# Editing an antibody Fv against an ArnR1-like winged helix-turn-helix domain

The starting design is an antibody Fv whose heavy chain lies across the target's strands and nearby loops, while its light chain reaches a helix and a loop. The target is an ArnR1-like winged helix-turn-helix domain-containing protein from Nitrosopumilus sp.

Target: MANPSFERKGVVKIADNLLIKLFEETKGDECESIKIDDIYSRSIISSNSKDETGLKNNVIQHLNELGDITINPKRTEISITPEGISHYKILKRIREEVK

Starting design: VH: EVQLVESGPGLVQPSQSLSITCTVSGFSLSRSEIHWVRQSPGKGLEWLGVIGISGDTNYNAAFISRLSITKDNSKSQVFFKMNSLQPNDTAVYYCDRSQPGGGRLIYWGQGTLVTVSA VL: DVLMTQSPLSLPVSLGDQASISCRSSQTLDKPFYQYGLEWYLQKPGQSPKLLIYKISNRAYGVPDRFSGSGSGTDFTLKISRVEAEDLGVYYCFQGYEYPFTFGGGTKLEIK

This is the structural model for those sequences.
Amino acid sequence: MANPSFERKGVVKIADNLLIKLFEETKGDECESIKIDDIYSRSIISSNSKDETGLKNNVIQHLNELGDITINPKRTEISITPEGISHYKILKRIREEVK
Amino acid sequence: EVQLVESGPGLVQPSQSLSITCTVSGFSLSRSEIHWVRQSPGKGLEWLGVIGISGDTNYNAAFISRLSITKDNSKSQVFFKMNSLQPNDTAVYYCDRSQPGGGRLIYWGQGTLVTVSA
Amino acid sequence: DVLMTQSPLSLPVSLGDQASISCRSSQTLDKPFYQYGLEWYLQKPGQSPKLLIYKISNRAYGVPDRFSGSGSGTDFTLKISRVEAEDLGVYYCFQGYEYPFTFGGGTKLEIK
């Protein structure tokens, strides 16, 4: 049976990629919004299964729980928060240090 | 450097239509929500509606029958139209740039006073 | 629609006093999935409203730490620990949780 911790790490990896793209596309402007479906599709490669909607919702929920994003009432658009910008900077530093 | 400037008619006769243009600069209208809010002595601050990045709108139900918000991204302009004005529609009308979700009306225009004659 | 009720309508103070403004919503504003919540705006004479507090307790950019927000459920409070002259004006609470977004009726902070 699937390990829940492993599945959560998959969600975290996609969420980190999405956050990086969100910062890059908005240039850290908290008032710039991007469609969830558009940025999610750019943040993931394997989209062959019916569970893609459930995975998307888990990724968005993860970012929202960290306070990295805000979501409009219709749940169609997101933007980055100051907390998300700080998290992005940590992610970028980690990637550069691995080199 | 983010600016929003409302341009409206000032005086409107009862039962006429109101048109206000919000001209924006310092950001991309195609990636920002624009909200409309008015302020009147009788009702205080009232949220009127929003136009999203795709041009989709959500109107306050109290105004939905007479309100239309549209935009032209290439002109950096948002257009507010409200029909059938009455004296109690006298207010300062604002356009606002916000983060989606939670309001966060960070950038306000200076507002434009619209007076509906008695 | 979510009704927002503020009290008091007028709050006379001396400079240096603490000030406390209450806001009550007709529905609970906090939900676990969405970080929507109560916001506070200040409108100084002759100016547009400006955001002070979002998500109940987060200060907006440039807002001094003498401003604090608190509350939960339907009852929310804005506190100013030491009122300064530039704090005078009308304070509005606001819910950005659901459409239509709604404001409180305002509280005028003024010198007694």

Numbering runs sequentially along each chain, without an antibody scheme. Every structure and binding effect here comes from computation, not experiment. Each variant is built on and compared with the reference, the best design so far.

## 1. Heavy-chain I53R

I53, in CDR-H2, rests against target S33, I34 and E77, and its backbone hydrogen-bonds to E77. Predicted binding for I53R is far weaker than for the reference. No reliable pose emerges. Despite the nearby acid, this spot probably suits a compact hydrophobe better than a long, charged side chain.

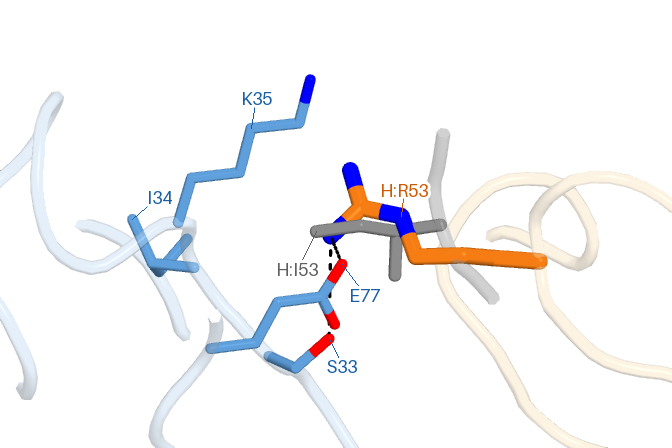
Heavy-chain I53R beside target S33, I34, K35 and E77, with the old side chain gray, the new one orange and target residues blue. These views use one predicted model apiece and draw its polar contacts as dashes; the text follows the consensus of the predictions, so the two can differ.

## 2. Heavy-chain S32G

S32, in CDR-H1, hydrogen-bonds to the backbone of target C31. With S32G, predicted affinity stays about level, and the reference is kept. Glycine only grazes C31, but heavy-chain R97 picks up a bond to that backbone, perhaps offsetting this loss and others at target K35 and T70.

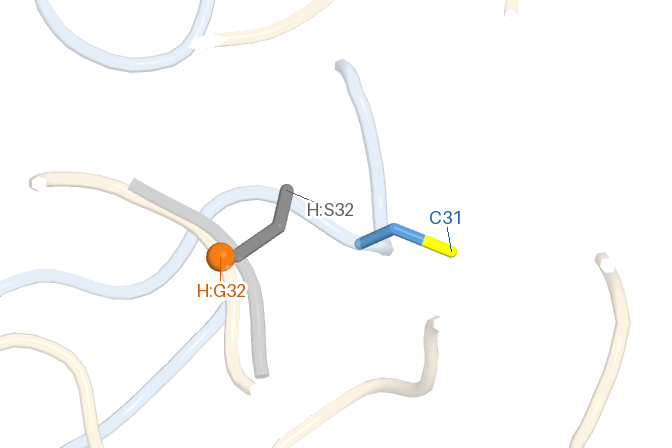
Heavy-chain S32G beside target C31.

## 3. Heavy-chain Q99E

Q99, in CDR-H3, lies against target T70 and hydrogen-bonds to it. When Q99E is modeled, the complex is destabilized. Its pose is uncertain, but a negative charge near target E30 is a plausible cause.

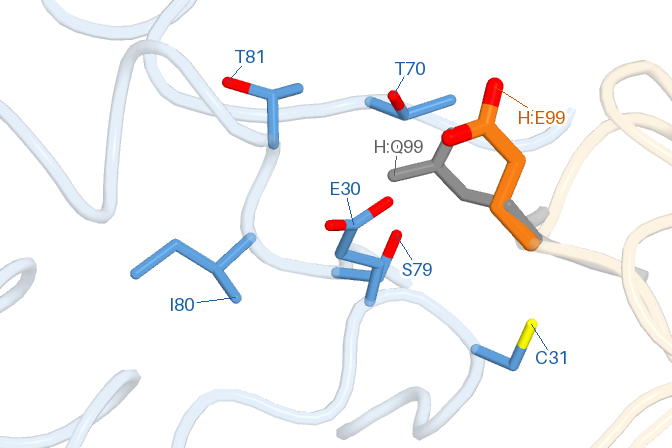
Heavy-chain Q99E among target E30, C31, T70 and S79.

## 4. Heavy-chain S54H

S54, in CDR-H2, hydrogen-bonds to target K35. S54H is predicted to reduce affinity sharply. The model cannot place this variant with confidence; the ring may be too bulky beside K35.

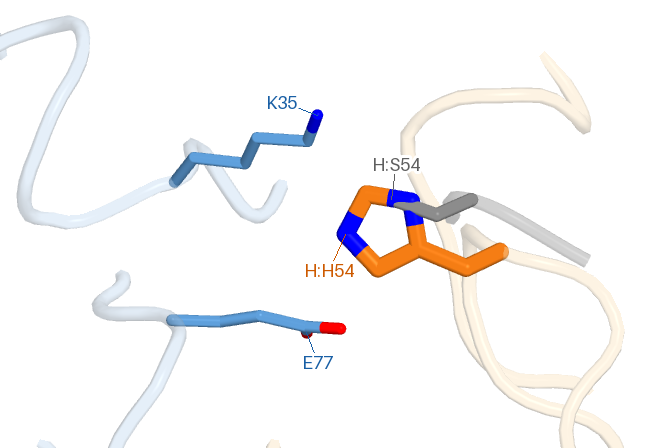
Heavy-chain S54H beside target K35 and E77.

## 5. Heavy-chain S32E

This edit replaces the serine bonded to the backbone of target C31. Binding-wise, S32E is predicted to be badly impaired, and it has no dependable pose. Since glycine is tolerated, the likely trouble is added size and charge near target D29 and E32.

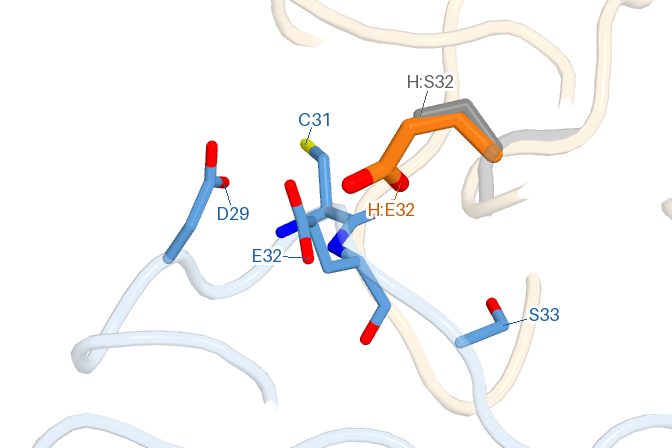
Heavy-chain S32E laid onto the reference pose, near target D29, C31, E32 and S33.

## 6. Heavy-chain Q99A

Alanine removes the amide that contacts target T70. Modeled binding is stronger than for the reference, so Q99A is carried forward.

A99 only brushes target E30, C31, T70 and S79. However, heavy-chain G101 gains a backbone-to-backbone hydrogen bond with target I71, and heavy-chain E33 now contacts target E77. A small, neutral residue may let the loop settle against the strand, which also fits the glutamate result.

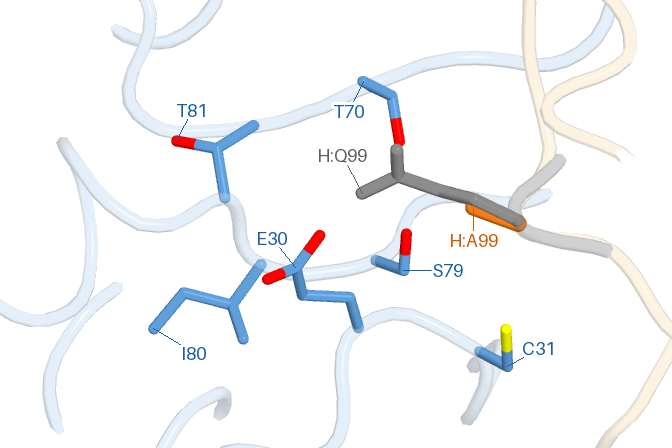
Heavy-chain Q99A among target E30, C31, T70 and S79.

## 7. Heavy-chain R104D

R104, in CDR-H3, forms a salt bridge with target E30. With R104D, predicted affinity falls. The bridge is gone, aspartate scarcely reaches target T70, and the loop loses its backbone bonds to target T70 and I71. The arginine probably helps hold CDR-H3 in place.

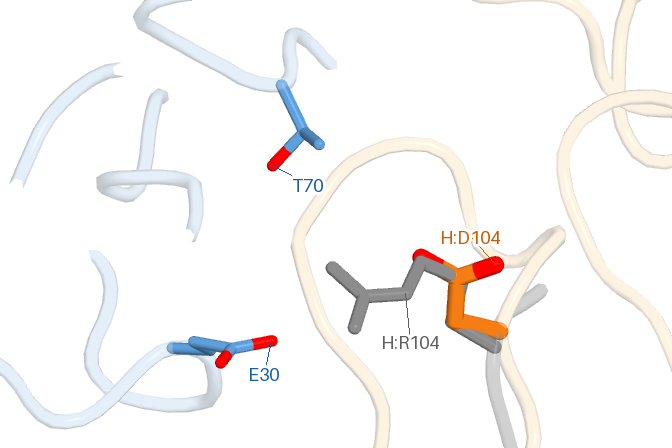
Heavy-chain R104D near target E30 and T70.

## 8. Heavy-chain R104F with light-chain F33L

Heavy-chain R104 pairs with target E30, while light-chain F33, in CDR-L1, leans on the target's helical Q61. When both edits are modeled, the complex is strongly destabilized, with no trustworthy pose. Losing the charge or shrinking the aromatic side chain could each cost, and this variant cannot separate them.

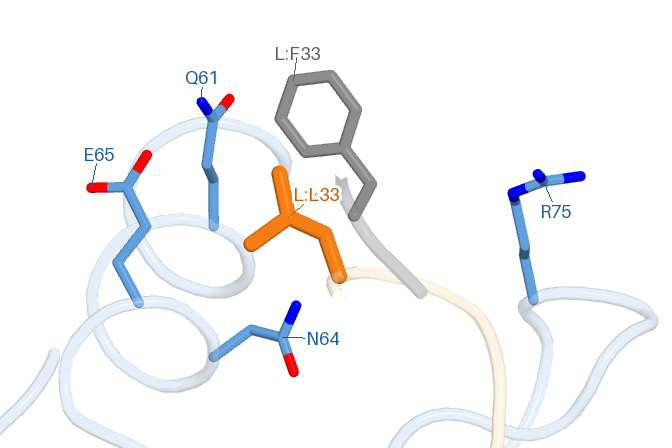
Light-chain F33L near target Q61, N64, E65 and R75.

## 9. Heavy-chain P100A

P100, in CDR-H3, sits against target S33, N72, I78 and S79, with a backbone hydrogen bond to T70. P100A is predicted to enhance affinity and joins Q99A in the reference.

The A100 backbone bonds to target S33, T70 and S79, and the residue nestles against E77 and I78. Unlike proline, alanine has a backbone NH and more freedom to adjust. That likely outweighs the lost bond between heavy-chain G101 and target I71.

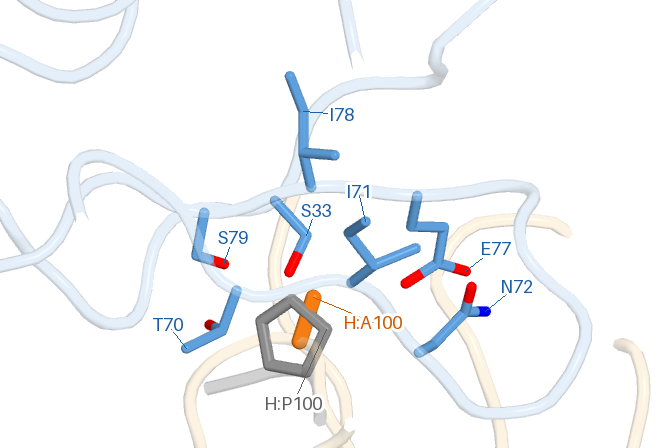
Heavy-chain P100A among target S33, T70, N72, E77, I78 and S79.

## 10. Heavy-chain A100H

Histidine replaces the alanine tucked against target E77 and I78. Binding-wise, A100H is predicted to be severely impaired.

H100 hydrogen-bonds to target S33 and E77 and touches N72, but of the backbone bonds it keeps only that to T70. Heavy-chain R104 also loses its contact with target T70, and light-chain F33 leaves target Q61. The ring may push the partners out of register, so new contacts need not mean a better fit.

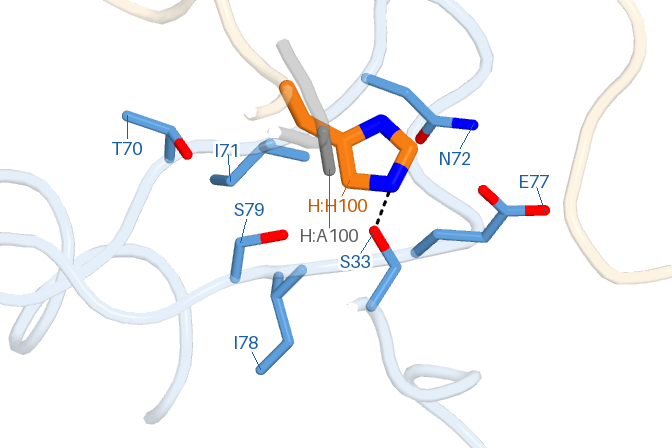
Heavy-chain A100H among target S33, T70, N72, E77, I78 and S79.

## 11. Heavy-chain G101N/Y107K

In CDR-H3, G101 skims target T70 through P73, and Y107 rests on target C31. Modeled binding for G101N/Y107K is weaker than for the reference.

N101 presses on T70, K107 finds no lasting partner, and the heavy-chain A100 backbone trades its bond to target T70 for one to N72. Either the loop shift or the lost aromatic contact could be responsible.

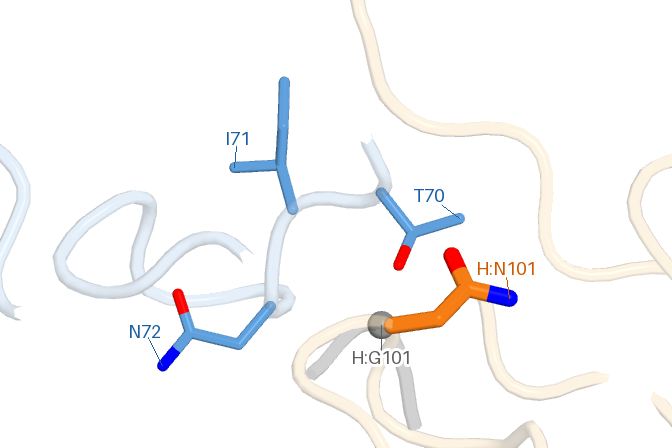
Heavy-chain G101N beside target T70, I71 and N72.

## 12. Heavy-chain R31K/G52V

R31, in CDR-H1, forms a salt bridge with target E32 and hydrogen-bonds to the backbones of E25 and S33. G52, in CDR-H2, has only slight contact with target E77. With R31K/G52V, predicted affinity rises, and both edits enter the reference.

K31 keeps the S33 bond and still lies against E32, but loses the bridge and the E25 bond. V52 fills space against E77. Farther away, heavy-chain R104 bonds to the backbone of target I80, and light-chain Y36 engages target T81 and E83. Heavy-chain S54 and R97 lose their links to target K35 and E32, respectively. The Fv may be seated better overall, though neither edit can be credited alone.

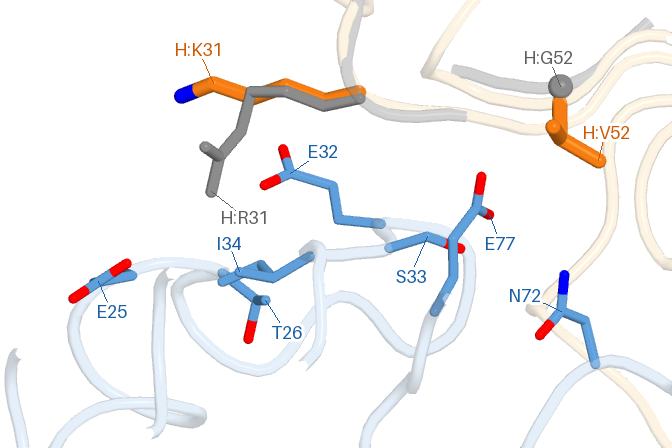
Heavy-chain R31K/G52V near target E25, E32, S33, I34 and E77.

## 13. Heavy-chain G101F/I106V

G101 lies lightly along target T70 through P73, while I106, also in CDR-H3, contacts target E30 and C31. When G101F/I106V is modeled, the complex is greatly destabilized and its pose is unresolved. Crowding by phenylalanine is plausible, but valine's shorter reach may contribute.

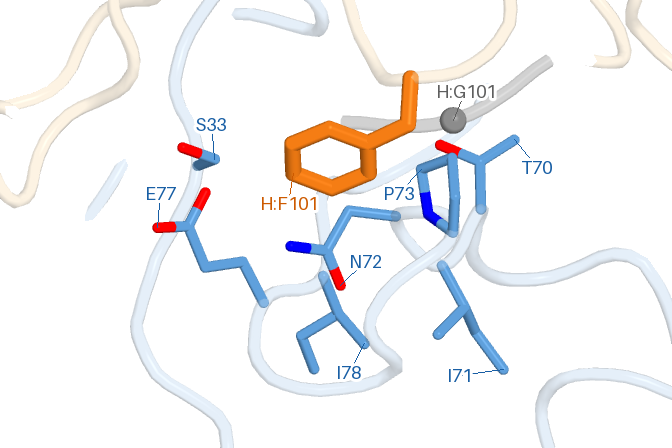
Heavy-chain G101F near target T70, I71, N72 and P73.

## 14. Heavy-chain R97S

R97, at the base of CDR-H3, forms a salt bridge with target D29 and lies against C31. R97S is predicted to reduce affinity steeply. No convincing pose is found. Serine has neither the charge nor the length to replace what is probably an anchor on this acidic loop.

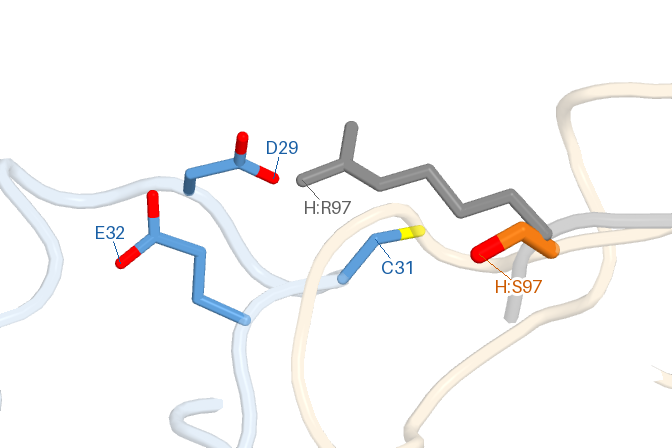
Heavy-chain R97S laid onto the reference pose, near target D29, C31 and E32.

## 15. Heavy-chain G101A

This edit adds just a methyl group where glycine passes target T70 through P73. Binding-wise, G101A is predicted to be impaired.

A101 contacts T70, and new bonds link heavy-chain A100 to target I71 and light-chain Y54 to target E83. However, heavy-chain R104 loses target I80, and light-chain Y36 loses target T81 and E83. Even a methyl seems to shift the fit, consistent with both paired variants that enlarge this position.

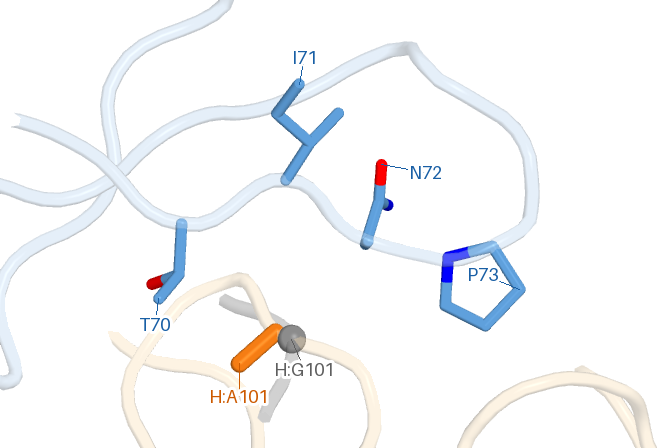
Heavy-chain G101A beside target T70, I71, N72 and P73.

## 16. Heavy-chain R104D/I106D

R104 links target E30, T70 and the I80 backbone, and I106 rests on target E30 and C31. Modeled binding for R104D/I106D is far weaker than for the reference, with no credible pose. Both acids would sit near E30, so repulsion is likely. R104D alone is unfavorable on an earlier reference; I106D's share is unknown.

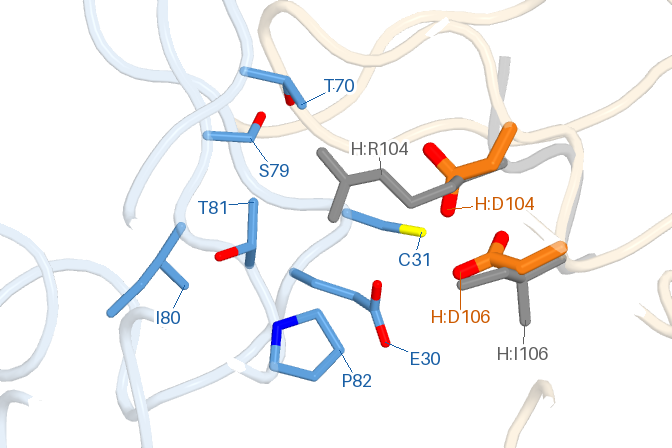
Heavy-chain R104D/I106D laid onto the reference pose, near target E30, C31, T70 and I80.

## What this target wants from a binder

The best design is variant 12, carrying heavy-chain R31K/G52V/Q99A/P100A. It has a confidently modeled interface and is predicted to bind far better than the start.

Final design: VH: EVQLVESGPGLVQPSQSLSITCTVSGFSLSKSEIHWVRQSPGKGLEWLGVIVISGDTNYNAAFISRLSITKDNSKSQVFFKMNSLQPNDTAVYYCDRSAAGGGRLIYWGQGTLVTVSA VL: DVLMTQSPLSLPVSLGDQASISCRSSQTLDKPFYQYGLEWYLQKPGQSPKLLIYKISNRAYGVPDRFSGSGSGTDFTLKISRVEAEDLGVYYCFQGYEYPFTFGGGTKLEIK

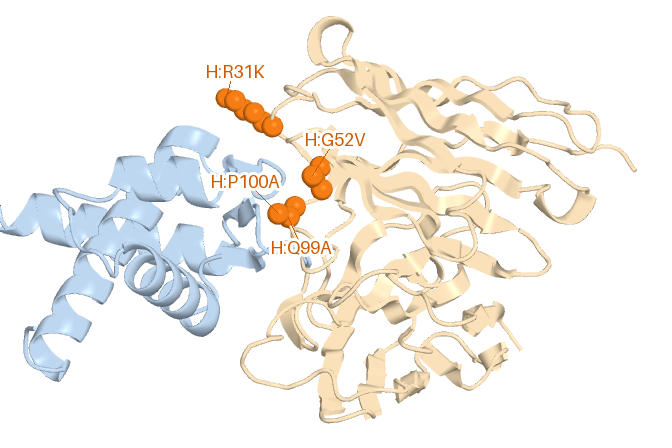
The final complex, with the target pale blue, the binder pale orange and side chains that differ from the start as orange spheres.

At the target's acidic D29–E32 loop, the predictions favor long, positive side chains: heavy-chain R97 for D29 and R104 for E30. Heavy-chain I106 and Y107 add nonpolar contact around target C31, though neither is tested alone.

Against the target's strands, they favor small CDR-H3 residues: alanine at 99 and 100 and glycine at 101, with the A100 backbone bonding to target S33, T70 and S79. In CDR-H2, compact hydrophobes appear to suit target E77 and its neighbors, namely I53 and V52, the latter supported only together with K31.

The light chain supplies aromatics, with F33 at target Q61, Y36 at T70 and T81, and Y99 and F101 at P73. Light-chain K55 pairs with target E83. These roles rest mainly on the modeled structure.

The predictions argue against acids at heavy-chain 32, 99 and 104, arginine at 53, histidine at 54 or 100, serine at 97, and even a small side chain at 101.